Side-chain replacements in a minibinder against 4a-hydroxytetrahydrobiopterin dehydratase

The target is 4a-hydroxytetrahydrobiopterin dehydratase from Oleispira antarctica.

Target sequence: MRTINLYKELIMSCDAKKLDNLTSEDIPEGWKIKEVTGIGQLVKEFKFKNFVTAMHFSNEIAELAELHNHHPMIISEWGKVTLYWWTHTAKGVSALDIKLAQLSDELSTS

Starting minibinder: QLSREDRRYLFRRLFNALKLEKAGKVAESERKLVEIFKDLRKRDPDKAPIVDRYLAALANGTRAEQDAALKDAQAAIV

The predicted pose of the binder on its target:
Amino acid sequence: MRTINLYKELIMSCDAKKLDNLTSEDIPEGWKIKEVTGIGQLVKEFKFKNFVTAMHFSNEIAELAELHNHHPMIISEWGKVTLYWWTHTAKGVSALDIKLAQLSDELSTS
Amino acid sequence: QLSREDRRYLFRRLFNALKLEKAGKVAESERKLVEIFKDLRKRDPDKAPIVDRYLAALANGTRAEQDAALKDAQAAIV
């Protein structure tokens, strides 16, 4: 697991502290901030042709989460996956969440 | 130099190479990594020093030099 371990060491340097005063320019295109009990979360819906392709994307996001040791909420439905990224310890959105939102977009083929 | 589309493509390939390594296909993964980083060098000449250090370390470097260079090369895509 040599390359994977080096990838993980690289990612451990990502800042997981809460970002304040986020604007639309700070977040990736198509994502929005949704507040739940005062805790901001990055949210995006991804559209797919059917349930199988939605589940495939969800599984790739699960692998991405394991690589970064940071996990989203994933809602998979027929033709749609909704992703929520936030940092529990920061009680909000961190630079790591923004990076993972960007990388989630990179894994999307829709 | 590196367009959004190019970075997406290179990241997808890196992600897939990591999956090959996890599956125990270490030699195949390493061949893919070399191809990925050579393509990065072509698409973004500003990254040439990082890629060239990786390729040099792969050919003649210590394990520690190879690891440091591989980490830096991945950082150029992630």
């Amino acid at each position: 697991m040599r390359t994977i371990n080096l990838y993980k060491e690289l990612i451990m340097s990502c800042d997981a502290k809460k970002l304040d005063n986020l604007t639309s320019e700070d977040i990736p295109e198509g994502w929005k901030i949704k507040e739940v009990t005062g805790i901001g979360q990055l949210v995006k819906e991804f559209k797919f042709k059917n349930f199988v392709t939605a589940m495939h994307f969800s599984n790739e996001i699960a692998e991405l989460a394991e690589l970064h040791n940071h996990h989203p909420m994933i809602i998979s439905e027929w033709g749609k996956v909704t992703l929520y990224w936030w940092t529990h310890t920061a009680k909000g959105v961190s630079a790591l969440d923004i990076k993972l939102a960007q990388l989630s977009d990179e894994l999307s083929t829709s | 130099q590196l367009s959004r589309e190019d970075r997406r493509y290179l990241f997808r390939r890196l992600f897939n190479a990591l999956k090959l390594e996890k599956a125990g296909k270490v030699a195949e993964s390493e061949r893919k990594l070399v191809e990925i980083f050579k393509d990065l060098r072509k698409r973004d000449p500003d990254k040439a020093p990082i890629v060239d250090r990786y390729l040099a370390a792969l050919a003649n470097g210590t394990r520690a030099e190879q690891d440091a260079a591989l980490k830096d090369a991945q950082a150029a895509i992630v």

All structures and binding outcomes described here are computed, and none has been measured.

Round 1. The replacement p.Gln74Met, in binder helix 4, is predicted to strengthen binding over the starting design. Gln74 lies against target Tyr7 and hydrogen-bonds to the backbone of target Thr3. Methionine gives up that bond but rests against target Thr3, Leu6 and Tyr7, which suggests that a flexible nonpolar chain suits this face of the target's N-terminal helix. Met74 is carried forward.

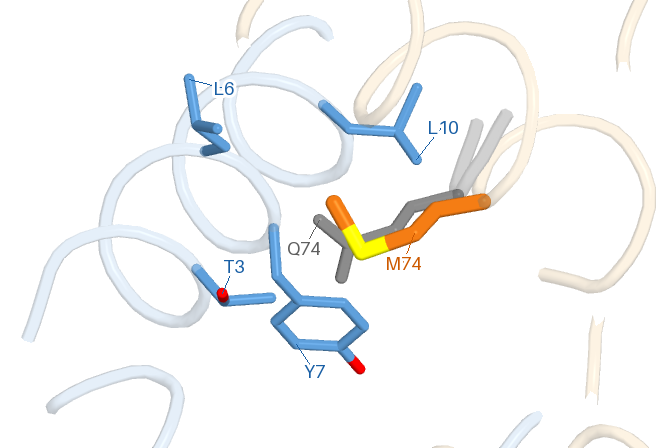
Binder p.Gln74Met beside target Thr3, Leu6, Tyr7 and Leu10, with the old side chain gray, the new one orange and target residues blue. Here and below, any dashes link polar atoms that lie close in one sampled model; some don't hold up in repeat predictions, and the text doesn't count them.

Round 2. For p.Phe11Ile + p.Phe15Leu, both in helix 1, the predicted effect relative to the best design so far is negative. Binder Phe11 covers target Leu103, Glu106 and Leu107, whereas isoleucine reaches only Glu106. Binder Phe15 spans target Glu63, Leu64, Leu67 and Leu107, whereas leucine keeps only Leu64. The smaller side chains probably leave this leucine-rich surface underfilled, and the pair is dropped.

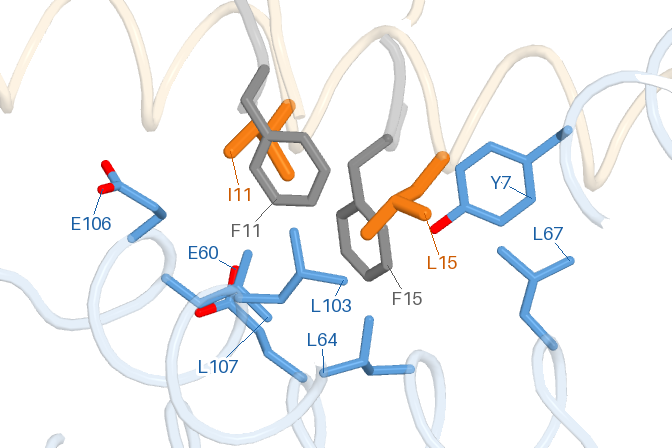
Binder p.Phe11Ile + p.Phe15Leu with target Tyr7, Glu60, Leu64, Leu67, Leu103, Glu106 and Leu107.

Round 3. With p.Met74Tyr, binding is predicted to weaken. Tyrosine retains methionine's contacts with target Thr3, Leu6 and Tyr7 and adds hydrogen bonding to Thr3, so its own contacts do not explain the result. Binder Leu18 and Lys22 lose touch with target Thr3 and Ile4, respectively, perhaps because the rigid ring disturbs the surrounding fit. Met74 stays.

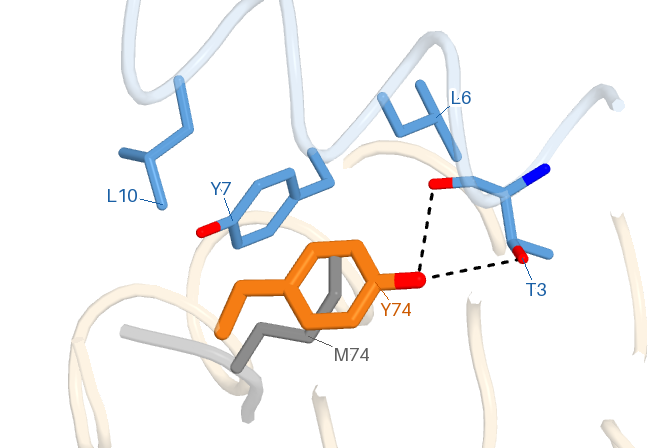
Binder p.Met74Tyr with target Thr3, Leu6, Tyr7 and Leu10.

Round 4. The pair p.Phe11Gln + p.Leu18Thr has a strongly negative predicted effect. The binder can no longer be placed reliably on the target, so new contacts cannot be described. Binder Phe11 normally covers target Leu103 and Leu107, and binder Leu18 sits among target Thr3, Ile4, Tyr7 and Leu67. Making both sites polar plausibly removes much of the hydrophobic contact of helix 1. Neither change is kept.

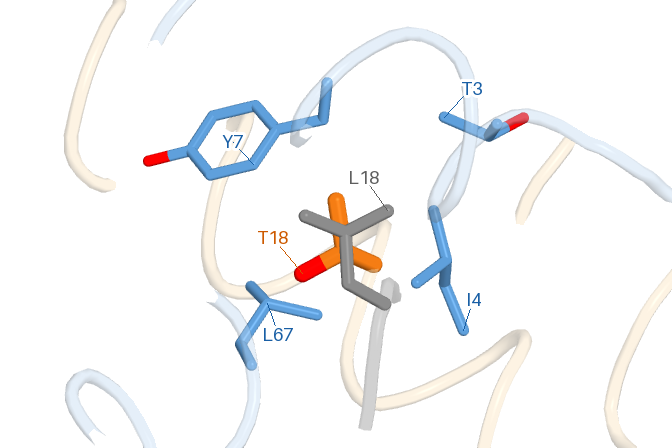
Binder p.Leu18Thr with target Thr3, Ile4, Tyr7 and Leu67.

Round 5. Combining p.Leu18Met + p.Val78Met leaves predicted binding about the same. Binder Met18 preserves contact with target Ile4, Tyr7 and Leu67 but not Thr3. At the binder's C terminus, Met78 touches target Tyr7 and Ile11, as valine does, but misses Leu10. Both swaps conserve nonpolar character, which may explain the tolerance. The best design so far is unchanged.

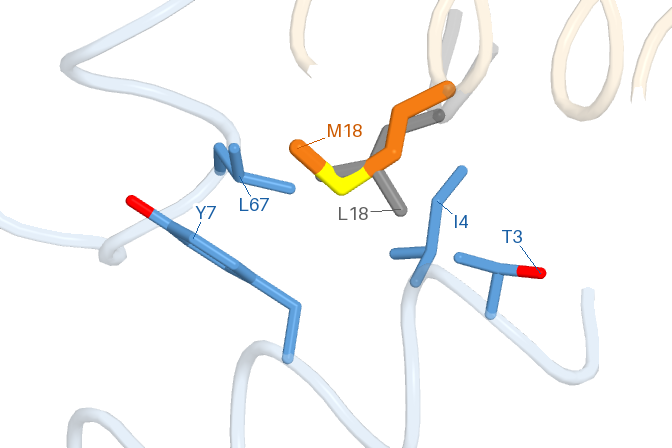
Binder p.Leu18Met with target Thr3, Ile4, Tyr7 and Leu67.

Round 6. Together, p.Leu18Phe + p.Glu21Lys are predicted to weaken binding greatly. Binder Phe18 has the same partners as leucine. Binder Glu21 hydrogen-bonds to the backbone of target Arg2, Thr3 and Ile4, where a carboxylate can cap the free amide groups at the start of a helix. Lysine still bonds to Thr3 but loses these backbone bonds. Lost capping is a likely cause, although crowding by Phe18 cannot be excluded. Both are discarded.

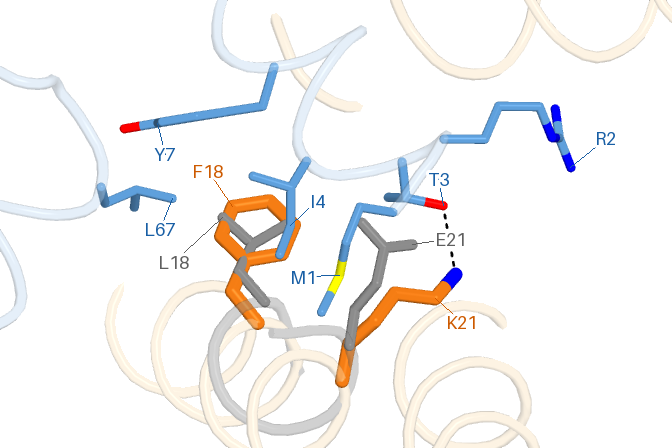
Binder p.Leu18Phe + p.Glu21Lys with target Met1, Arg2, Thr3, Ile4, Tyr7 and Leu67.

Round 7. The predicted effect of p.Asp67Trp, in helix 4, is negative. Binder Asp67 forms a salt bridge with target Arg2 and touches target Leu6; tryptophan keeps only the Leu6 contact. Hydrogen bonds from binder Gln66 and Glu21 to Arg2 also disappear, suggesting that the aspartate helps organize a polar network around this arginine. Asp67 is retained.

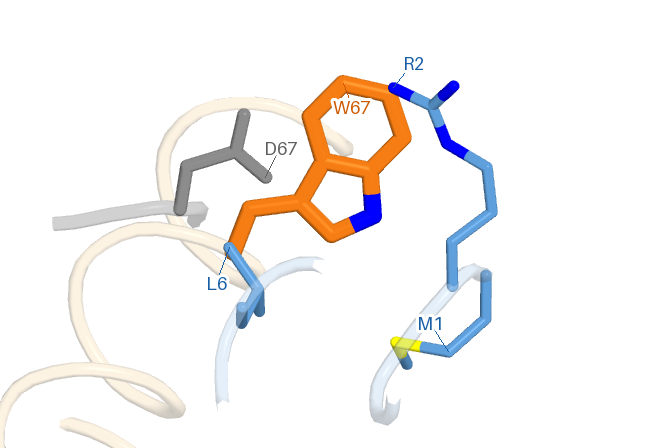
Binder p.Asp67Trp with target Met1, Arg2 and Leu6.

Round 8. In helix 2, p.Leu33Gln has an essentially neutral predicted effect. Like leucine, glutamine touches target Thr3, and it adds a hydrogen bond to that residue. The bond may merely repay the cost of removing water from a polar group. Leu33 remains.

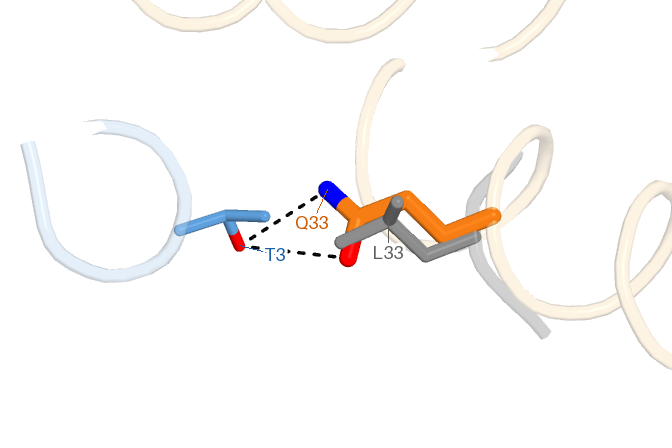
Binder p.Leu33Gln with target Thr3.

Round 9. Introducing p.Leu70Phe into helix 4 is predicted to weaken binding. Both side chains meet target Thr3 and Leu6, but with the ring present, binder Met74 loses Thr3 and binder Lys71 shifts from target Glu9 and Leu10 toward Leu6. The added bulk seems to displace its neighbors without finding new surface, and it is not adopted.

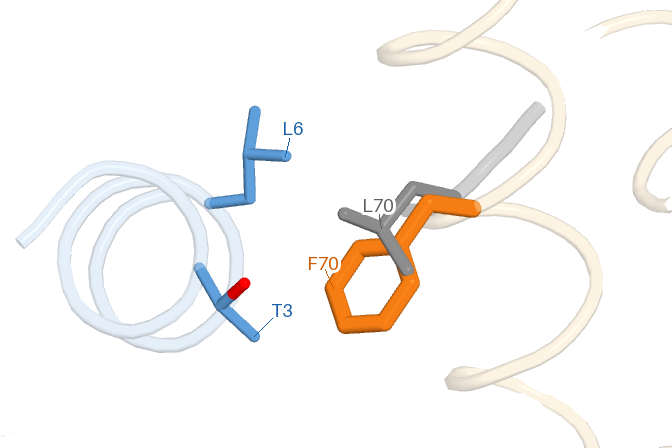
Binder p.Leu70Phe with target Thr3 and Leu6.

Round 10. For p.Phe11Tyr + p.Ile36Thr, the predicted effect is positive. Binder Tyr11 keeps the ring's contacts with target Leu103, Glu106 and Leu107, and now also touches and hydrogen-bonds to target Tyr7. Binder position 36, in helix 2, has no lasting contact with the target before or after. The tyrosine hydroxyl is thus the likelier contributor, but the replacements are not tested separately. Both are carried forward.

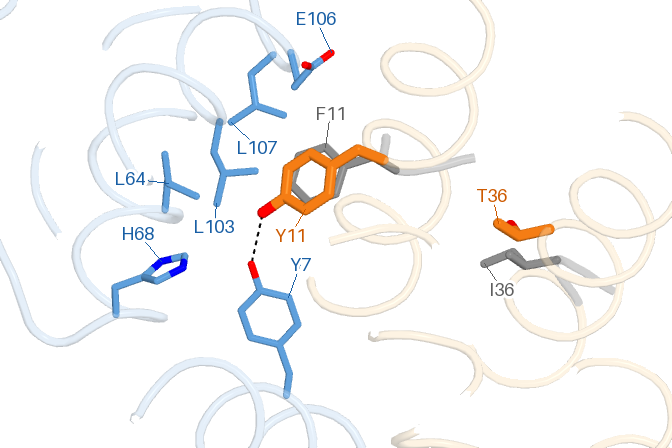
Binder p.Phe11Tyr + p.Ile36Thr with target Tyr7, Leu64, His68, Leu103, Glu106 and Leu107.

Round 11. The combination p.Leu18His + p.Lys19Arg is predicted to weaken binding sharply. Binder Arg19 preserves lysine's salt bridges to target Glu60 and Glu63. Binder His18 hydrogen-bonds to target Thr3, but sets a polar ring against target Ile4, Tyr7 and Leu67. Binder Tyr11 also loses Tyr7, and binder Phe15 loses Leu67. Histidine in this hydrophobic site is the more plausible cause, though it is not isolated. The pair is dropped.

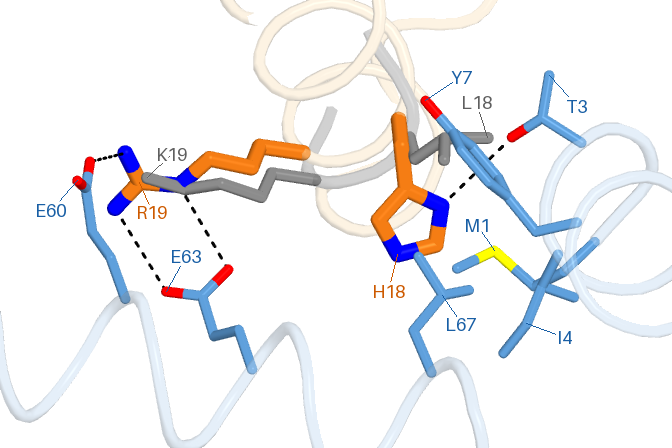
Binder p.Leu18His + p.Lys19Arg with target Met1, Thr3, Ile4, Tyr7, Glu60, Glu63 and Leu67.

Round 12. With p.Leu18Ala + p.Leu70Ile, the predicted effect is strongly negative. Binder Ala18 reaches only target Leu67, leaving Thr3, Ile4 and Tyr7 behind. Binder Ile70 keeps target Leu6 and exchanges Thr3 for Arg2. A cavity at position 18 could account for the loss, and the β-branched isoleucine may also fit its helix less well. Neither is retained.

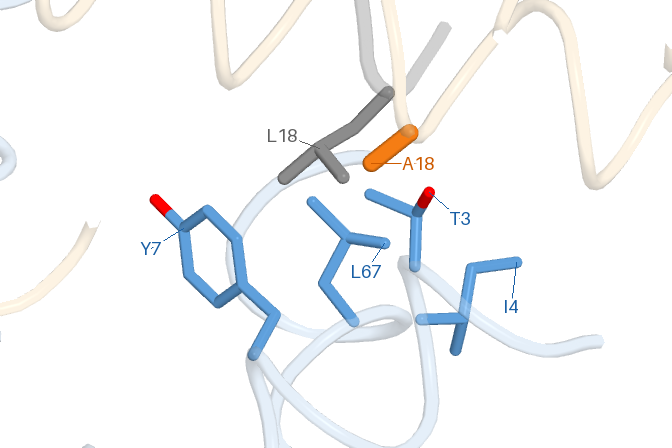
Binder p.Leu18Ala with target Thr3, Ile4, Tyr7 and Leu67.

Round 13. On its own, p.Leu18Met makes no clear difference to predicted binding. As in round 5, methionine lets go of target Thr3 while holding Ile4, Tyr7 and Leu67. These hydrophobic partners appear to be served equally well by either side chain. The best design so far keeps Leu18.

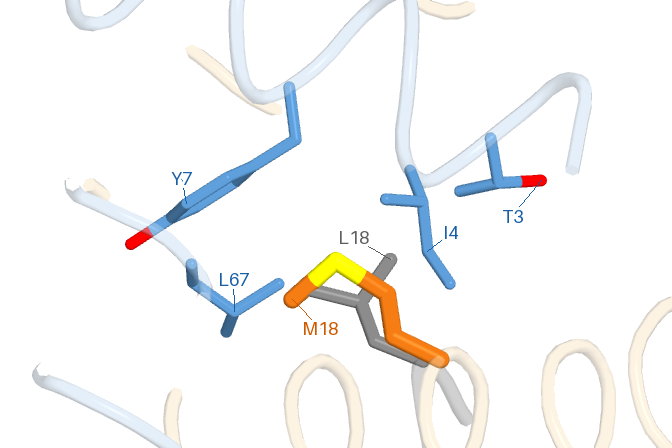
Binder p.Leu18Met with target Thr3, Ile4, Tyr7 and Leu67.

Round 14. The pair p.Leu18Met + p.Leu70Ala is predicted to strengthen binding. Binder Met18 behaves as before, while Ala70 gives up leucine's contact with target Thr3 and only grazes Leu6. Elsewhere, binder Leu14 gains contact with target Tyr7, and binder Glu21 with target Arg2. Since Met18 alone is neutral, the gain points to Ala70, at least alongside Met18. A small side chain may let the target helix settle more closely, consistent with the cost of phenylalanine in round 9. Both replacements are carried forward.

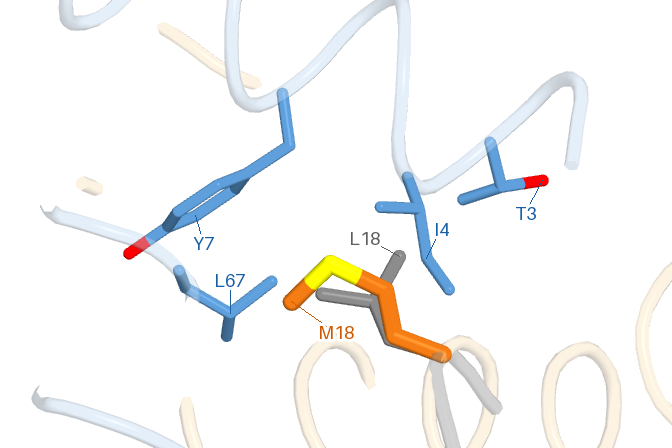
Binder p.Leu18Met with target Thr3, Ile4, Tyr7 and Leu67.

Round 15. Predicted binding is essentially unchanged by p.Glu5Ala + p.Asn16Asp, both in helix 1. Neither original residue engages the target consistently, nor does Ala5. Binder Asp16 brings a negative charge near target Glu60 without an evident penalty, perhaps because water screens it. The changes are not kept.

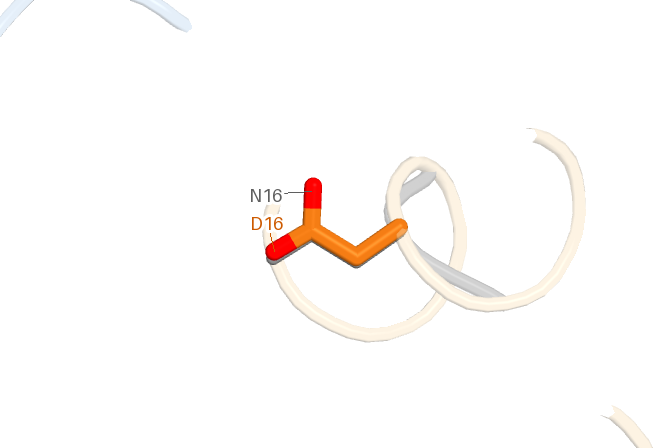
Binder p.Asn16Asp, with no target residue close enough to be drawn.

Round 16. The predicted effect of p.Phe15Leu + p.Lys71Leu is negative and large. Binder Phe15 spreads over target Glu60, Glu63, Leu64, Leu67 and Leu107, but leucine only skims Leu67 and Leu107. In helix 4, Leu71 trades lysine's salt bridge with target Glu9 and contact with Leu6 for a contact with Leu10. Either loss could matter, and the shrunken footprint at position 15 echoes round 2. The pair is discarded.

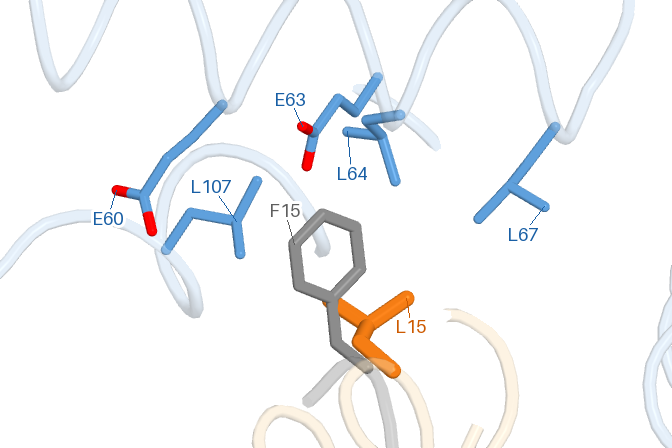
Binder p.Phe15Leu with target Glu60, Glu63, Leu64, Leu67 and Leu107.

Round 17. With p.Arg4Lys + p.Ala59Glu, the predicted effect is neutral. Binder Lys4, near the start of helix 1, forms a salt bridge with target Glu29 that arginine does not hold in the best design so far. Binder position 59, in helix 3, stays clear of the target. The new charge pair is probably too exposed to add much, and neither change is adopted.

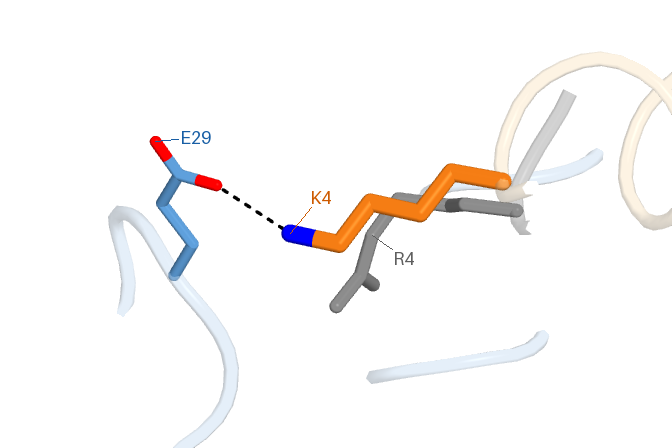
Binder p.Arg4Lys with target Glu29.

Round 18. The pair p.Arg4Lys + p.Ala75Tyr is predicted to leave binding much as it is. Binder Lys4 again pairs with target Glu29. Binder Tyr75, in helix 4, touches only target Leu10, just as alanine does, so the larger ring apparently finds little more to grip. Neither is carried forward.

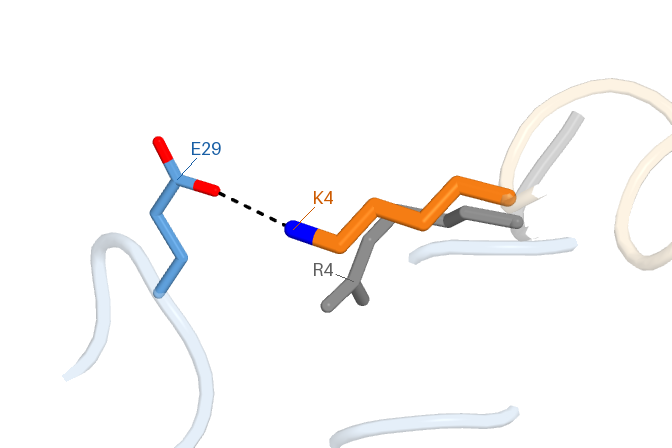
Binder p.Arg4Lys with target Glu29.

The best design overall comes from round 14 and carries p.Phe11Tyr + p.Leu18Met + p.Ile36Thr + p.Leu70Ala + p.Gln74Met. It is predicted to bind much more strongly than the starting design, and its interface is modelled with confidence.

Final minibinder: QLSREDRRYLYRRLFNAMKLEKAGKVAESERKLVETFKDLRKRDPDKAPIVDRYLAALANGTRAEQDAAAKDAMAAIV

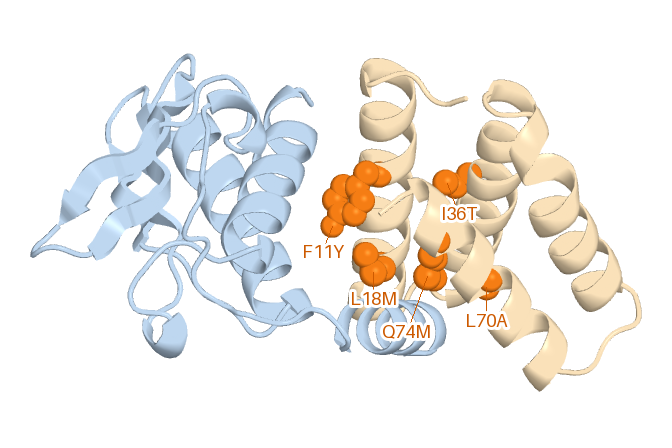
The final complex, with the target pale blue, the binder pale orange and side chains that differ from the start as orange spheres.

The predictions favor a hydrophobic strip along binder helix 1. Aromatic rings at positions 11 and 15 cover target Leu64, Leu67, Leu103 and Leu107, with tyrosine at 11 also bonding to target Tyr7. Position 18 suits leucine or methionine against target Ile4, Tyr7 and Leu67. Designs with smaller side chains at 11 or 15, or with a small, polar or aromatic residue at 18, all fare worse, although each carries a second replacement. Along helix 4, the predictions favor flexible, nonpolar methionine at 74 over glutamine or tyrosine, and alanine at 70, tested alongside Met18, over bulkier residues.

Around this core, the favored design keeps complementary charges. Binder Asp67 pairs with target Arg2, the one such interaction tested alone, while binder Glu21 caps the target's N-terminal helix and binder Lys71 pairs with target Glu9. Binder Arg12 and Lys19 face target Glu60, and binder Arg8 meets target Glu106. The predictions argue against removing the charges at 21, 67 and 71 or adding bulk at 70 and 74, and show little reward for an extra salt bridge at position 4, a hydrogen bond at 33 or a larger side chain at 75 or 78.